The target is a DUF982 domain-containing protein from Rhizobium.

Target sequence: MAHQPWNETITIESRQIGTYVTIDSTERAAHYMLQDWPGEESGETIETAKRVVLDAYKGNASIQSARSAFIAAAQEAGILFFETS

Starting minibinder sequence: SEAEERERARLMEEIKELMRELYQRQAKRYGYTPAEIDRAVEGIGAALRAHVAGGGTPEELRQIKRQARARLRAQ

In silico complex, binder last:
């Protein structure tokens, strides 16, 4: 099973306000998008991000694409705290 | 440097104030109590201090501030 660590992590706010989590792998990104997403779970940006992240988990898309799509979804949901560049 | 340390401290306080305002605007919609907001702002302080302890720069804190401001404007 591919874990796919991310060299450049993303910090987002969790469902509990003021609690922050670091997304450091494709697997963690998929988990939060599918099971713990604090914002709207419908919409073009979140649906695209789910597809790209799951494709990356399966080895069918790049880690960079998954990270970028996740950032876009986090920005739209208003939960992005920090991204490394 | 001492100048960077002072700037990081200022930025951390500015970020905490933006996030407090954000949670206060969200309180009616999501049912946050004042105690929950206080705890959340304290948590942001801890997250910011951890970032700085890990070598966070003033520019990175400015990025976090921009994100906080964007979240506030979206309310």
């Amino acid at each position: 099973m591919a874990h796919q660590p991310w060299n450049e992590t993303i910090t987002i706010e969790s469902r509990q306000i003021g609690t922050y989590v670091t997304i450091d792998s494709t697997e963690r990104a998929a988990h939060y998008m599918l099971q713990d997403w604090p914002g709207e779970e419908s919409g073009e940006t979140i649906e695209t991000a789910k597809r790209v992240v799951l494709d990356a988990y399966k080895g069918n898309a790049s880690i960079q694409s998954a990270r970028s799509a996740f950032i876009a979804a986090a920005q739209e949901a208003g939960i992005l705290f920090f991204e490394t560049s | 440097s001492e100048a960077e340390e002072r700037e990081r401290a200022r930025l951390m306080e500015e970020i905490k104030e933006l996030m407090r305002e954000l949670y206060q605007r969200q309180a009616k919609r999501y049912g946050y109590t004042p105690a929950e907001i206080d705890r959340a702002v304290e948590g942001i302080g801890a997250a910011l201090r951890a970032h700085v302890a890990g070598g966070g720069t003033p520019e990175e804190l400015r990025q976090i501030k921009r994100q906080a401001r964007a979240r506030l404007r979206a309310q």

All structures and binding outcomes here come from computation, not from experiment.

The first variant carries E36→W in helix 2 of the binder, and its complex with the target is likely looser than that of the starting design, our template. E36 only grazes target I17, and with tryptophan there the binder cannot be placed reliably. The large indole may crowd the edge of the interface.

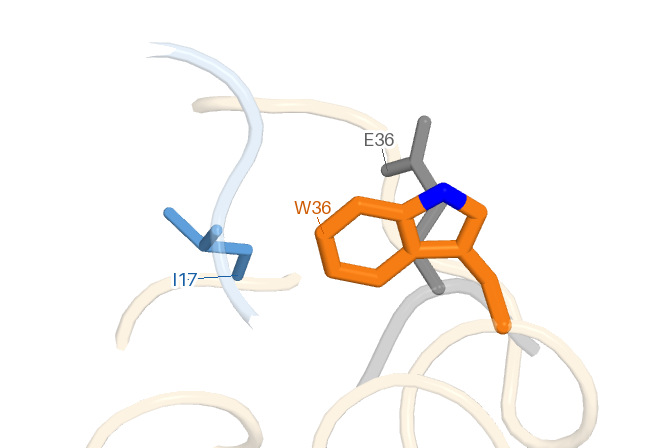
E36→W near target I17, with the old side chain gray, the new one orange and target residues blue. Dashes in these pictures mark polar contacts in a single prediction; the text counts only contacts that most of the models share.

For I64→Y, in helix 3, the predicted binding call is no change. Like isoleucine, tyrosine rests against target F81 and F82, and it adds a hydrogen bond to target Y20. Binder Q67 meanwhile trades side-chain packing on target L80 for a hydrogen bond to its backbone. New hydrogen bonds need not bring a net gain.

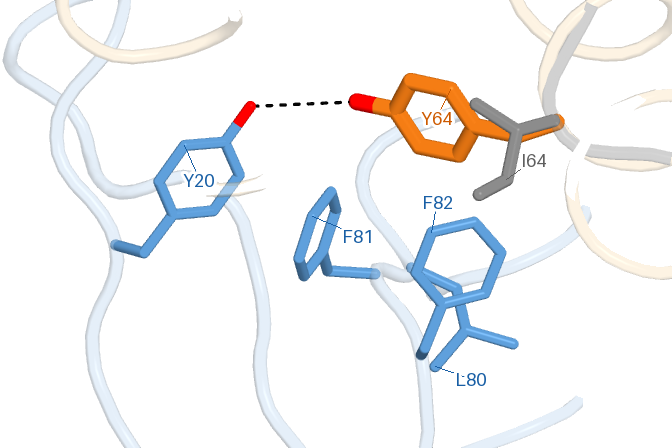
I64→Y with target Y20, L80, F81 and F82, the old binder laid onto the new pose.

With Y23→L in helix 1, predicted affinity decreases relative to the template. Y23 lies against target E13 and I17 and hydrogen-bonds to E13. Leucine has neither the ring nor the hydroxyl, and the variant yields no dependable model of the complex.

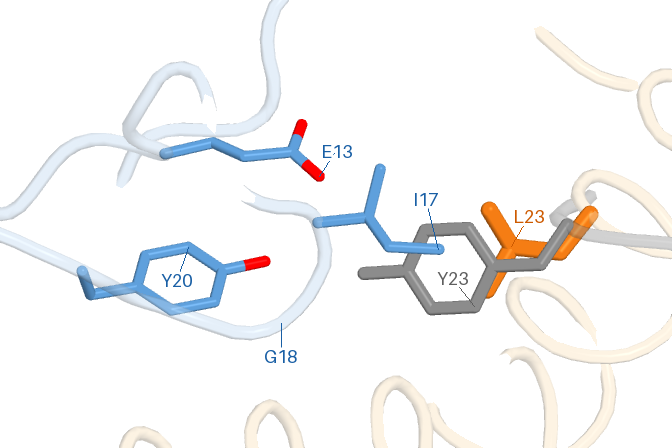
Y23→L with target E13, I17, G18 and Y20.

As a variant of the template, Y23→F is predicted to be a weaker binder. Phenylalanine keeps the ring but cannot hydrogen-bond to target E13, and the pose is again uncertain. Taken with the leucine result, this suggests that the hydroxyl matters in this template.

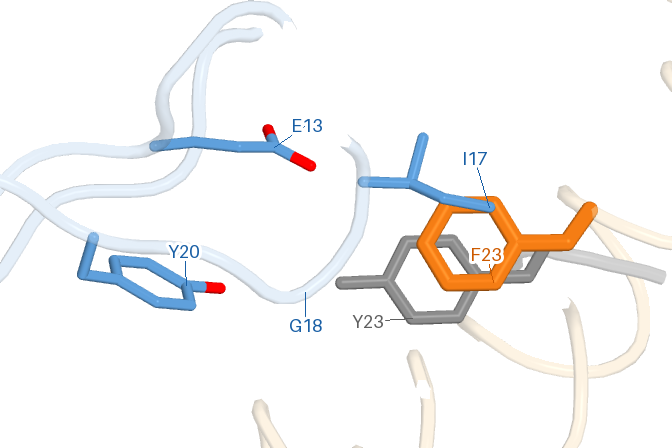
Y23→F with target E13, I17, G18 and Y20.

The complex formed with A9→V, in helix 1, is likely no different in strength from the template's. Neither alanine nor valine keeps up any contact with the target, so the added bulk has nothing there to act on.

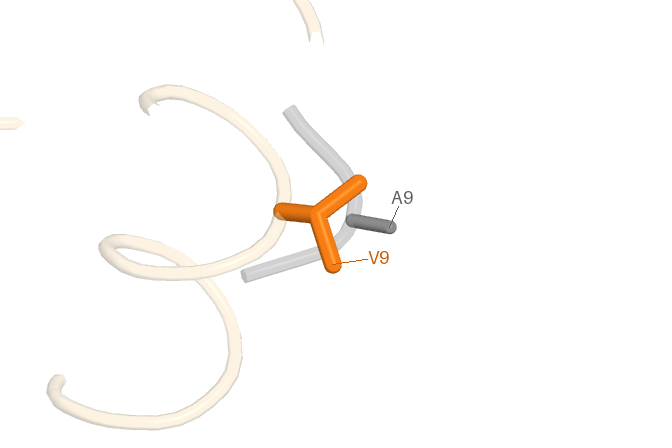
A9→V, with no target residue close enough to be drawn.

For Y32→Q, in the loop after helix 1, the computed call is no change. Glutamine leans on target I17 as tyrosine does, while binder Q67 picks up a hydrogen bond to the backbone of target F81. This contact with I17 apparently does not require an aromatic ring.

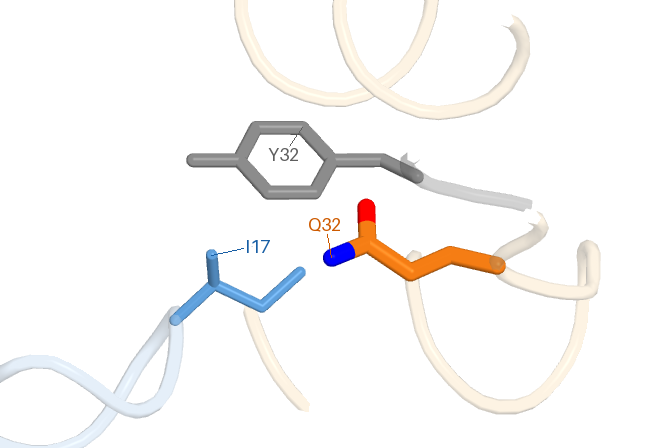
Y32→Q beside target I17.

With A40→T in helix 2, predicted affinity falls far below the template's. The alanine methyl sits against target I17, whereas the threonine variant has no trustworthy pose. A branched, partly polar side chain probably fits poorly where helix and target loop come this close.

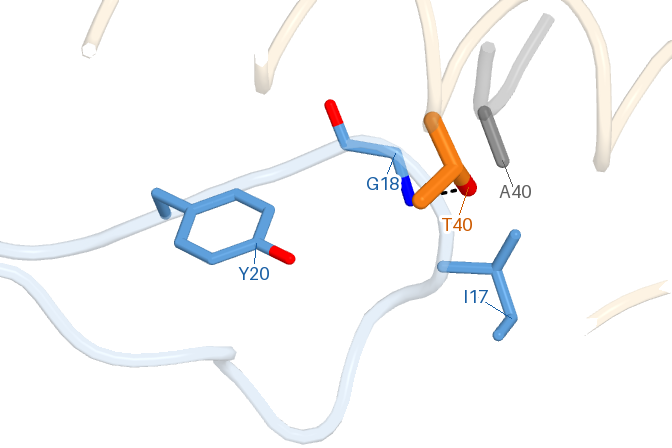
A40→T with target I17, G18 and Y20.

A variant combining E60→R and I64→L, both in helix 3, is expected to bind more weakly. In the template both residues touch target F82, and I64 also meets F81. The new complex cannot be modelled with confidence, and we cannot tell whether the charge reversal, the reshaped hydrophobic side chain or both are responsible.

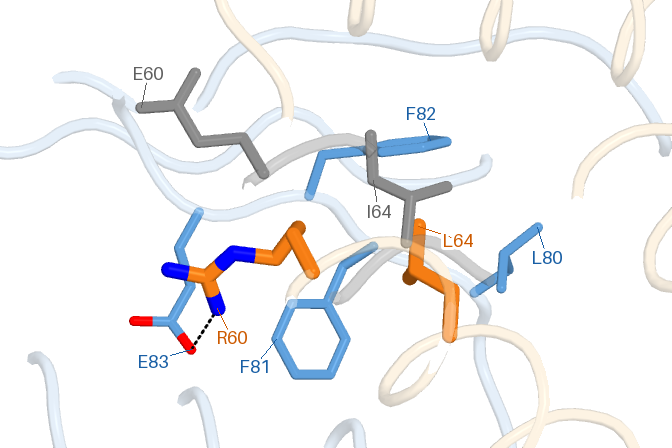
E60→R and I64→L with target L80, F81, F82 and E83.

The binder bearing I64→E likely forms a looser complex than the template does. No reliable pose emerges. Isoleucine lies against target F81 and F82, and a carboxylate in its place would plausibly lose its surrounding water without finding a partner for its charge.

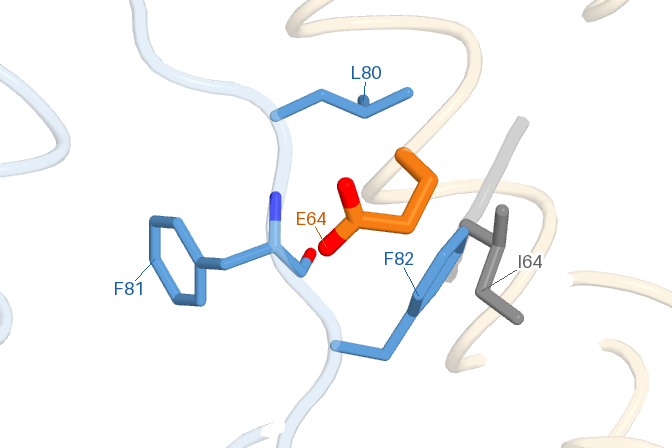
I64→E with target L80, F81 and F82.

For Q63→E together with Q67→D, in helix 3, the predicted call is a loss. Q63 contacts target F82 and hydrogen-bonds to the backbone of E83, while Q67 rests on L80. With both replaced, the binder's placement is unresolved. Two new negative charges may suit this largely hydrophobic strand and its acidic E83 poorly, though neither substitution can be blamed alone.

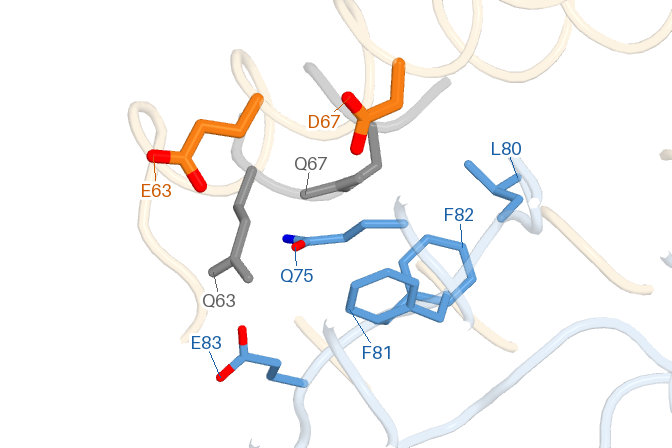
Q63→E and Q67→D with target Q75, L80, F81, F82 and E83.

With A40→D, modelled affinity drops sharply relative to the template. Aspartate puts a charge where a methyl group meets target I17, and no convincing pose results. Threonine and aspartate are both larger and more polar than alanine, so size, polarity or both could explain their cost.

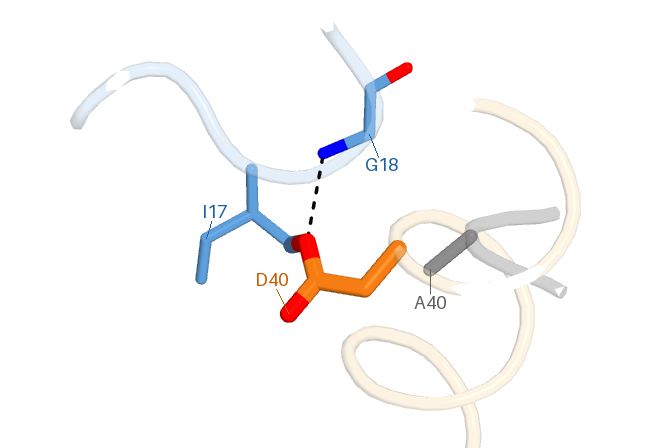
A40→D with target I17 and G18.

As a variant of the template, R71→A in helix 3 is predicted to bind about equally well. Arginine forms a salt bridge with target E13, touches G78 and hydrogen-bonds to its backbone. Alanine merely brushes G78, although binder Q67 gains a hydrogen bond to the backbone of target F81. The arginine's polar contacts seem to add little overall, perhaps because water competes for them.

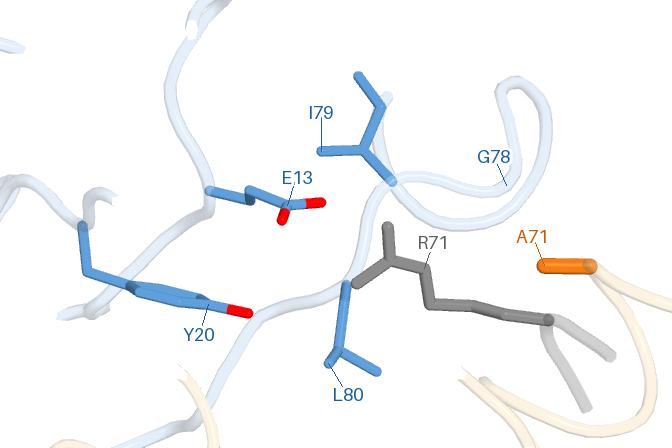
R71→A with target E13, Y20, G78, I79 and L80.

The complex with E36→A is likely about as tight as the template's. Both residues make only glancing contact with target I17. Position 36 thus seems to contribute little, tolerating a smaller side chain though not the bulk of tryptophan.

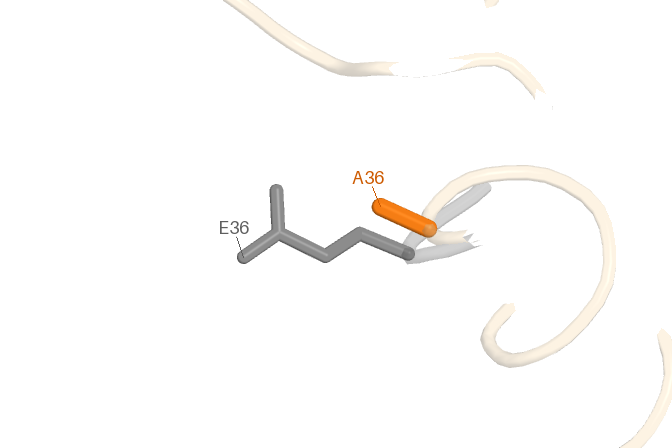
E36→A, with no target residue near enough to be shown.

For I44→F, in helix 2, the computed binding call is a loss. Isoleucine sits against target Y20, and the phenylalanine variant has no well-defined pose. Two aromatic rings can pair favorably, but the rigid phenyl group may be too large for this space.

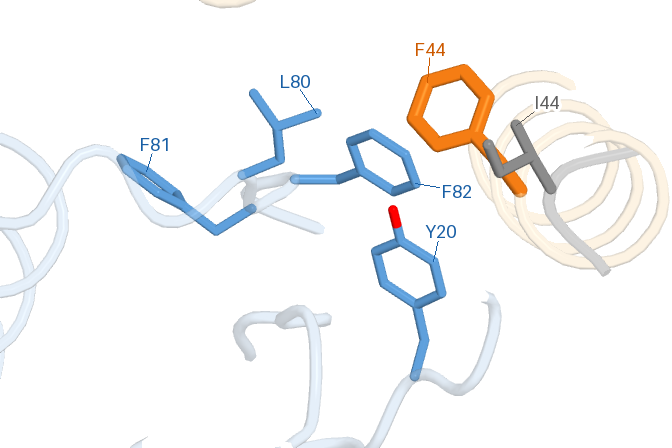
I44→F with target Y20, L80, F81 and F82.

With Q67→M, predicted affinity matches the template's. Methionine lies on target L80 just as glutamine does and gains no further partner. Making this side chain nonpolar is apparently not enough by itself.

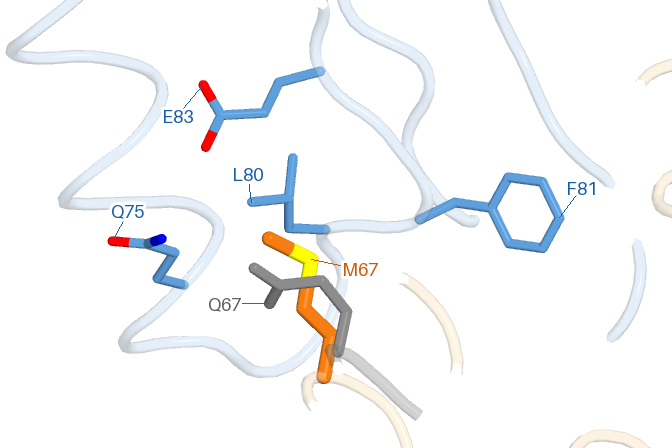
Q67→M with target Q75, L80, F81 and E83.

As a variant of the template, Q67→I is predicted to be a stronger binder. Isoleucine keeps the contact with target L80 and adds F81, and binder R71 now touches target I79. Its compact, branched shape probably fits this hydrophobic surface better than the flexible chain of glutamine or methionine. This variant becomes the template.

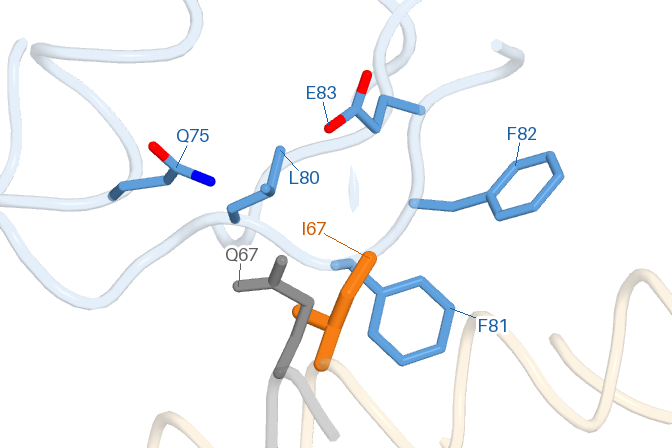
Q67→I with target Q75, L80, F81, F82 and E83.

The complex formed with I44→L is likely much tighter than with the new template. Leucine contacts target Y20 as isoleucine does, and the differences appear elsewhere. Binder M19 reaches target L80, and binder A47 settles against Y20 and F82. Binder Y23 loses its contact with target E13 and its hydrogen bonds to E13 and the G18 backbone, so those bonds are not essential in every setting. Moving the branch one carbon outward may let the helices seat better, without the bulk of phenylalanine. L44 joins I67 in the template.

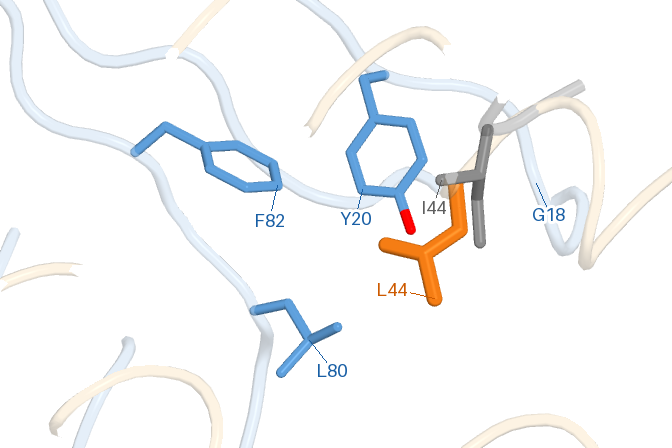
I44→L with target G18, Y20, L80 and F82.

For I64→T, the predicted call is a loss. In this template I64 touches only target F82. Threonine keeps that contact, adds L80 and hydrogen-bonds to the backbone of F81, while binder L44 also reaches L80. These added contacts do not explain the outcome, though a polar group among hydrophobic residues may carry a cost. The template keeps I64.

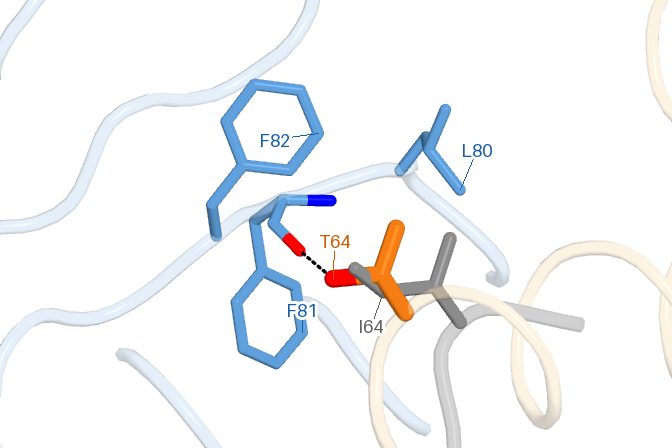
I64→T with target L80, F81 and F82.

With I64→T and R71→F together, predicted affinity increases relative to the template. T64 touches target L80 and F82. F71 gives up the arginine's salt bridge to E13 and hydrogen bond to G78, and spreads over target Q75, G78, I79 and L80. Binder Y23 regains its packing and hydrogen bond with E13, and L44 meets L80, while I67 loses a contact with G78. Since T64 alone is unfavorable, the gain points to F71, whose ring probably covers this patch better than arginine can. F71 is not tried with I64, so we cannot say whether it needs T64. Both substitutions are kept.

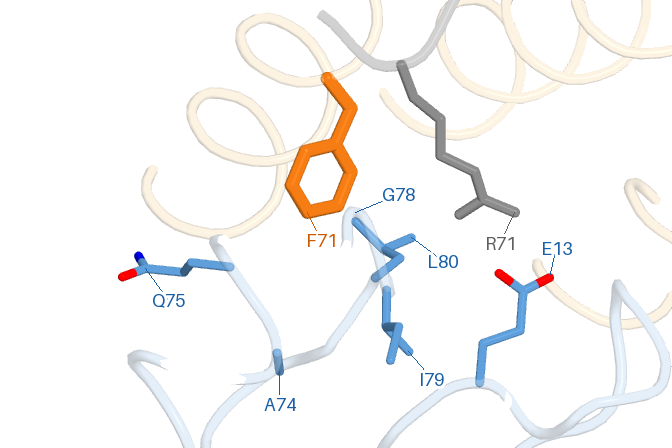
R71→F with target E13, A74, Q75, G78, I79 and L80.

This variant is the best design overall, carrying I44→L, I64→T, Q67→I and R71→F. It is predicted to bind far better than the starting design, and its interface is modelled with confidence.

Final binder sequence: SEAEERERARLMEEIKELMRELYQRQAKRYGYTPAEIDRAVEGLGAALRAHVAGGGTPEELRQTKRIARAFLRAQ

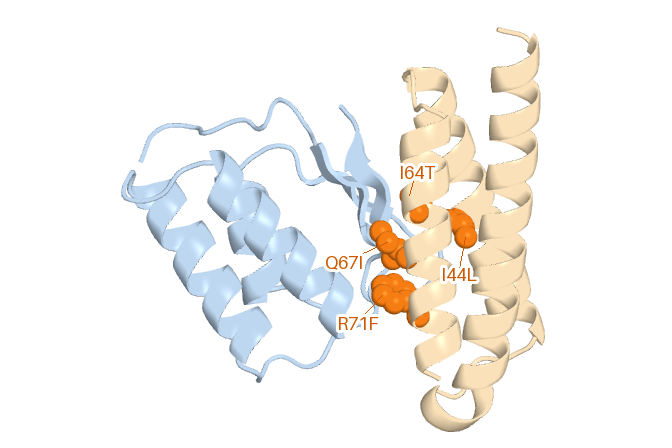
The whole final complex, with the target pale blue, the binder pale orange and the side chains that differ from the start as orange spheres.

The predictions favor a binder that covers the target's hydrophobic L80, F81 and F82, along with Y20, using side chains of well-matched shape. They prefer leucine at binder position 44 against Y20 and L80, isoleucine at 67 against L80 and F81, and, at least alongside T64, phenylalanine at 71 over Q75 and G78 to L80. Position 64 accepts isoleucine or tyrosine in the starting design, while threonine comes out ahead only in company with F71. Binder M19, A47, L48 and H51 complete this surface, and E60 hydrogen-bonds to target S85.

Around target I17 and E13, the predictions favor a small, nonpolar alanine at binder position 40 and tyrosine, with its hydroxyl, at 23. Positions 9 and 32 tolerate the substitutions tried, and the salt bridge from 71 is dispensable. They disfavor larger polar residues at 40, bulky rings at 36 and 44, and new acidic groups facing the hydrophobic strand, whether at 64 or at 63 and 67 together. On this target, close nonpolar fit is a better guide to predicted binding than added hydrogen bonds.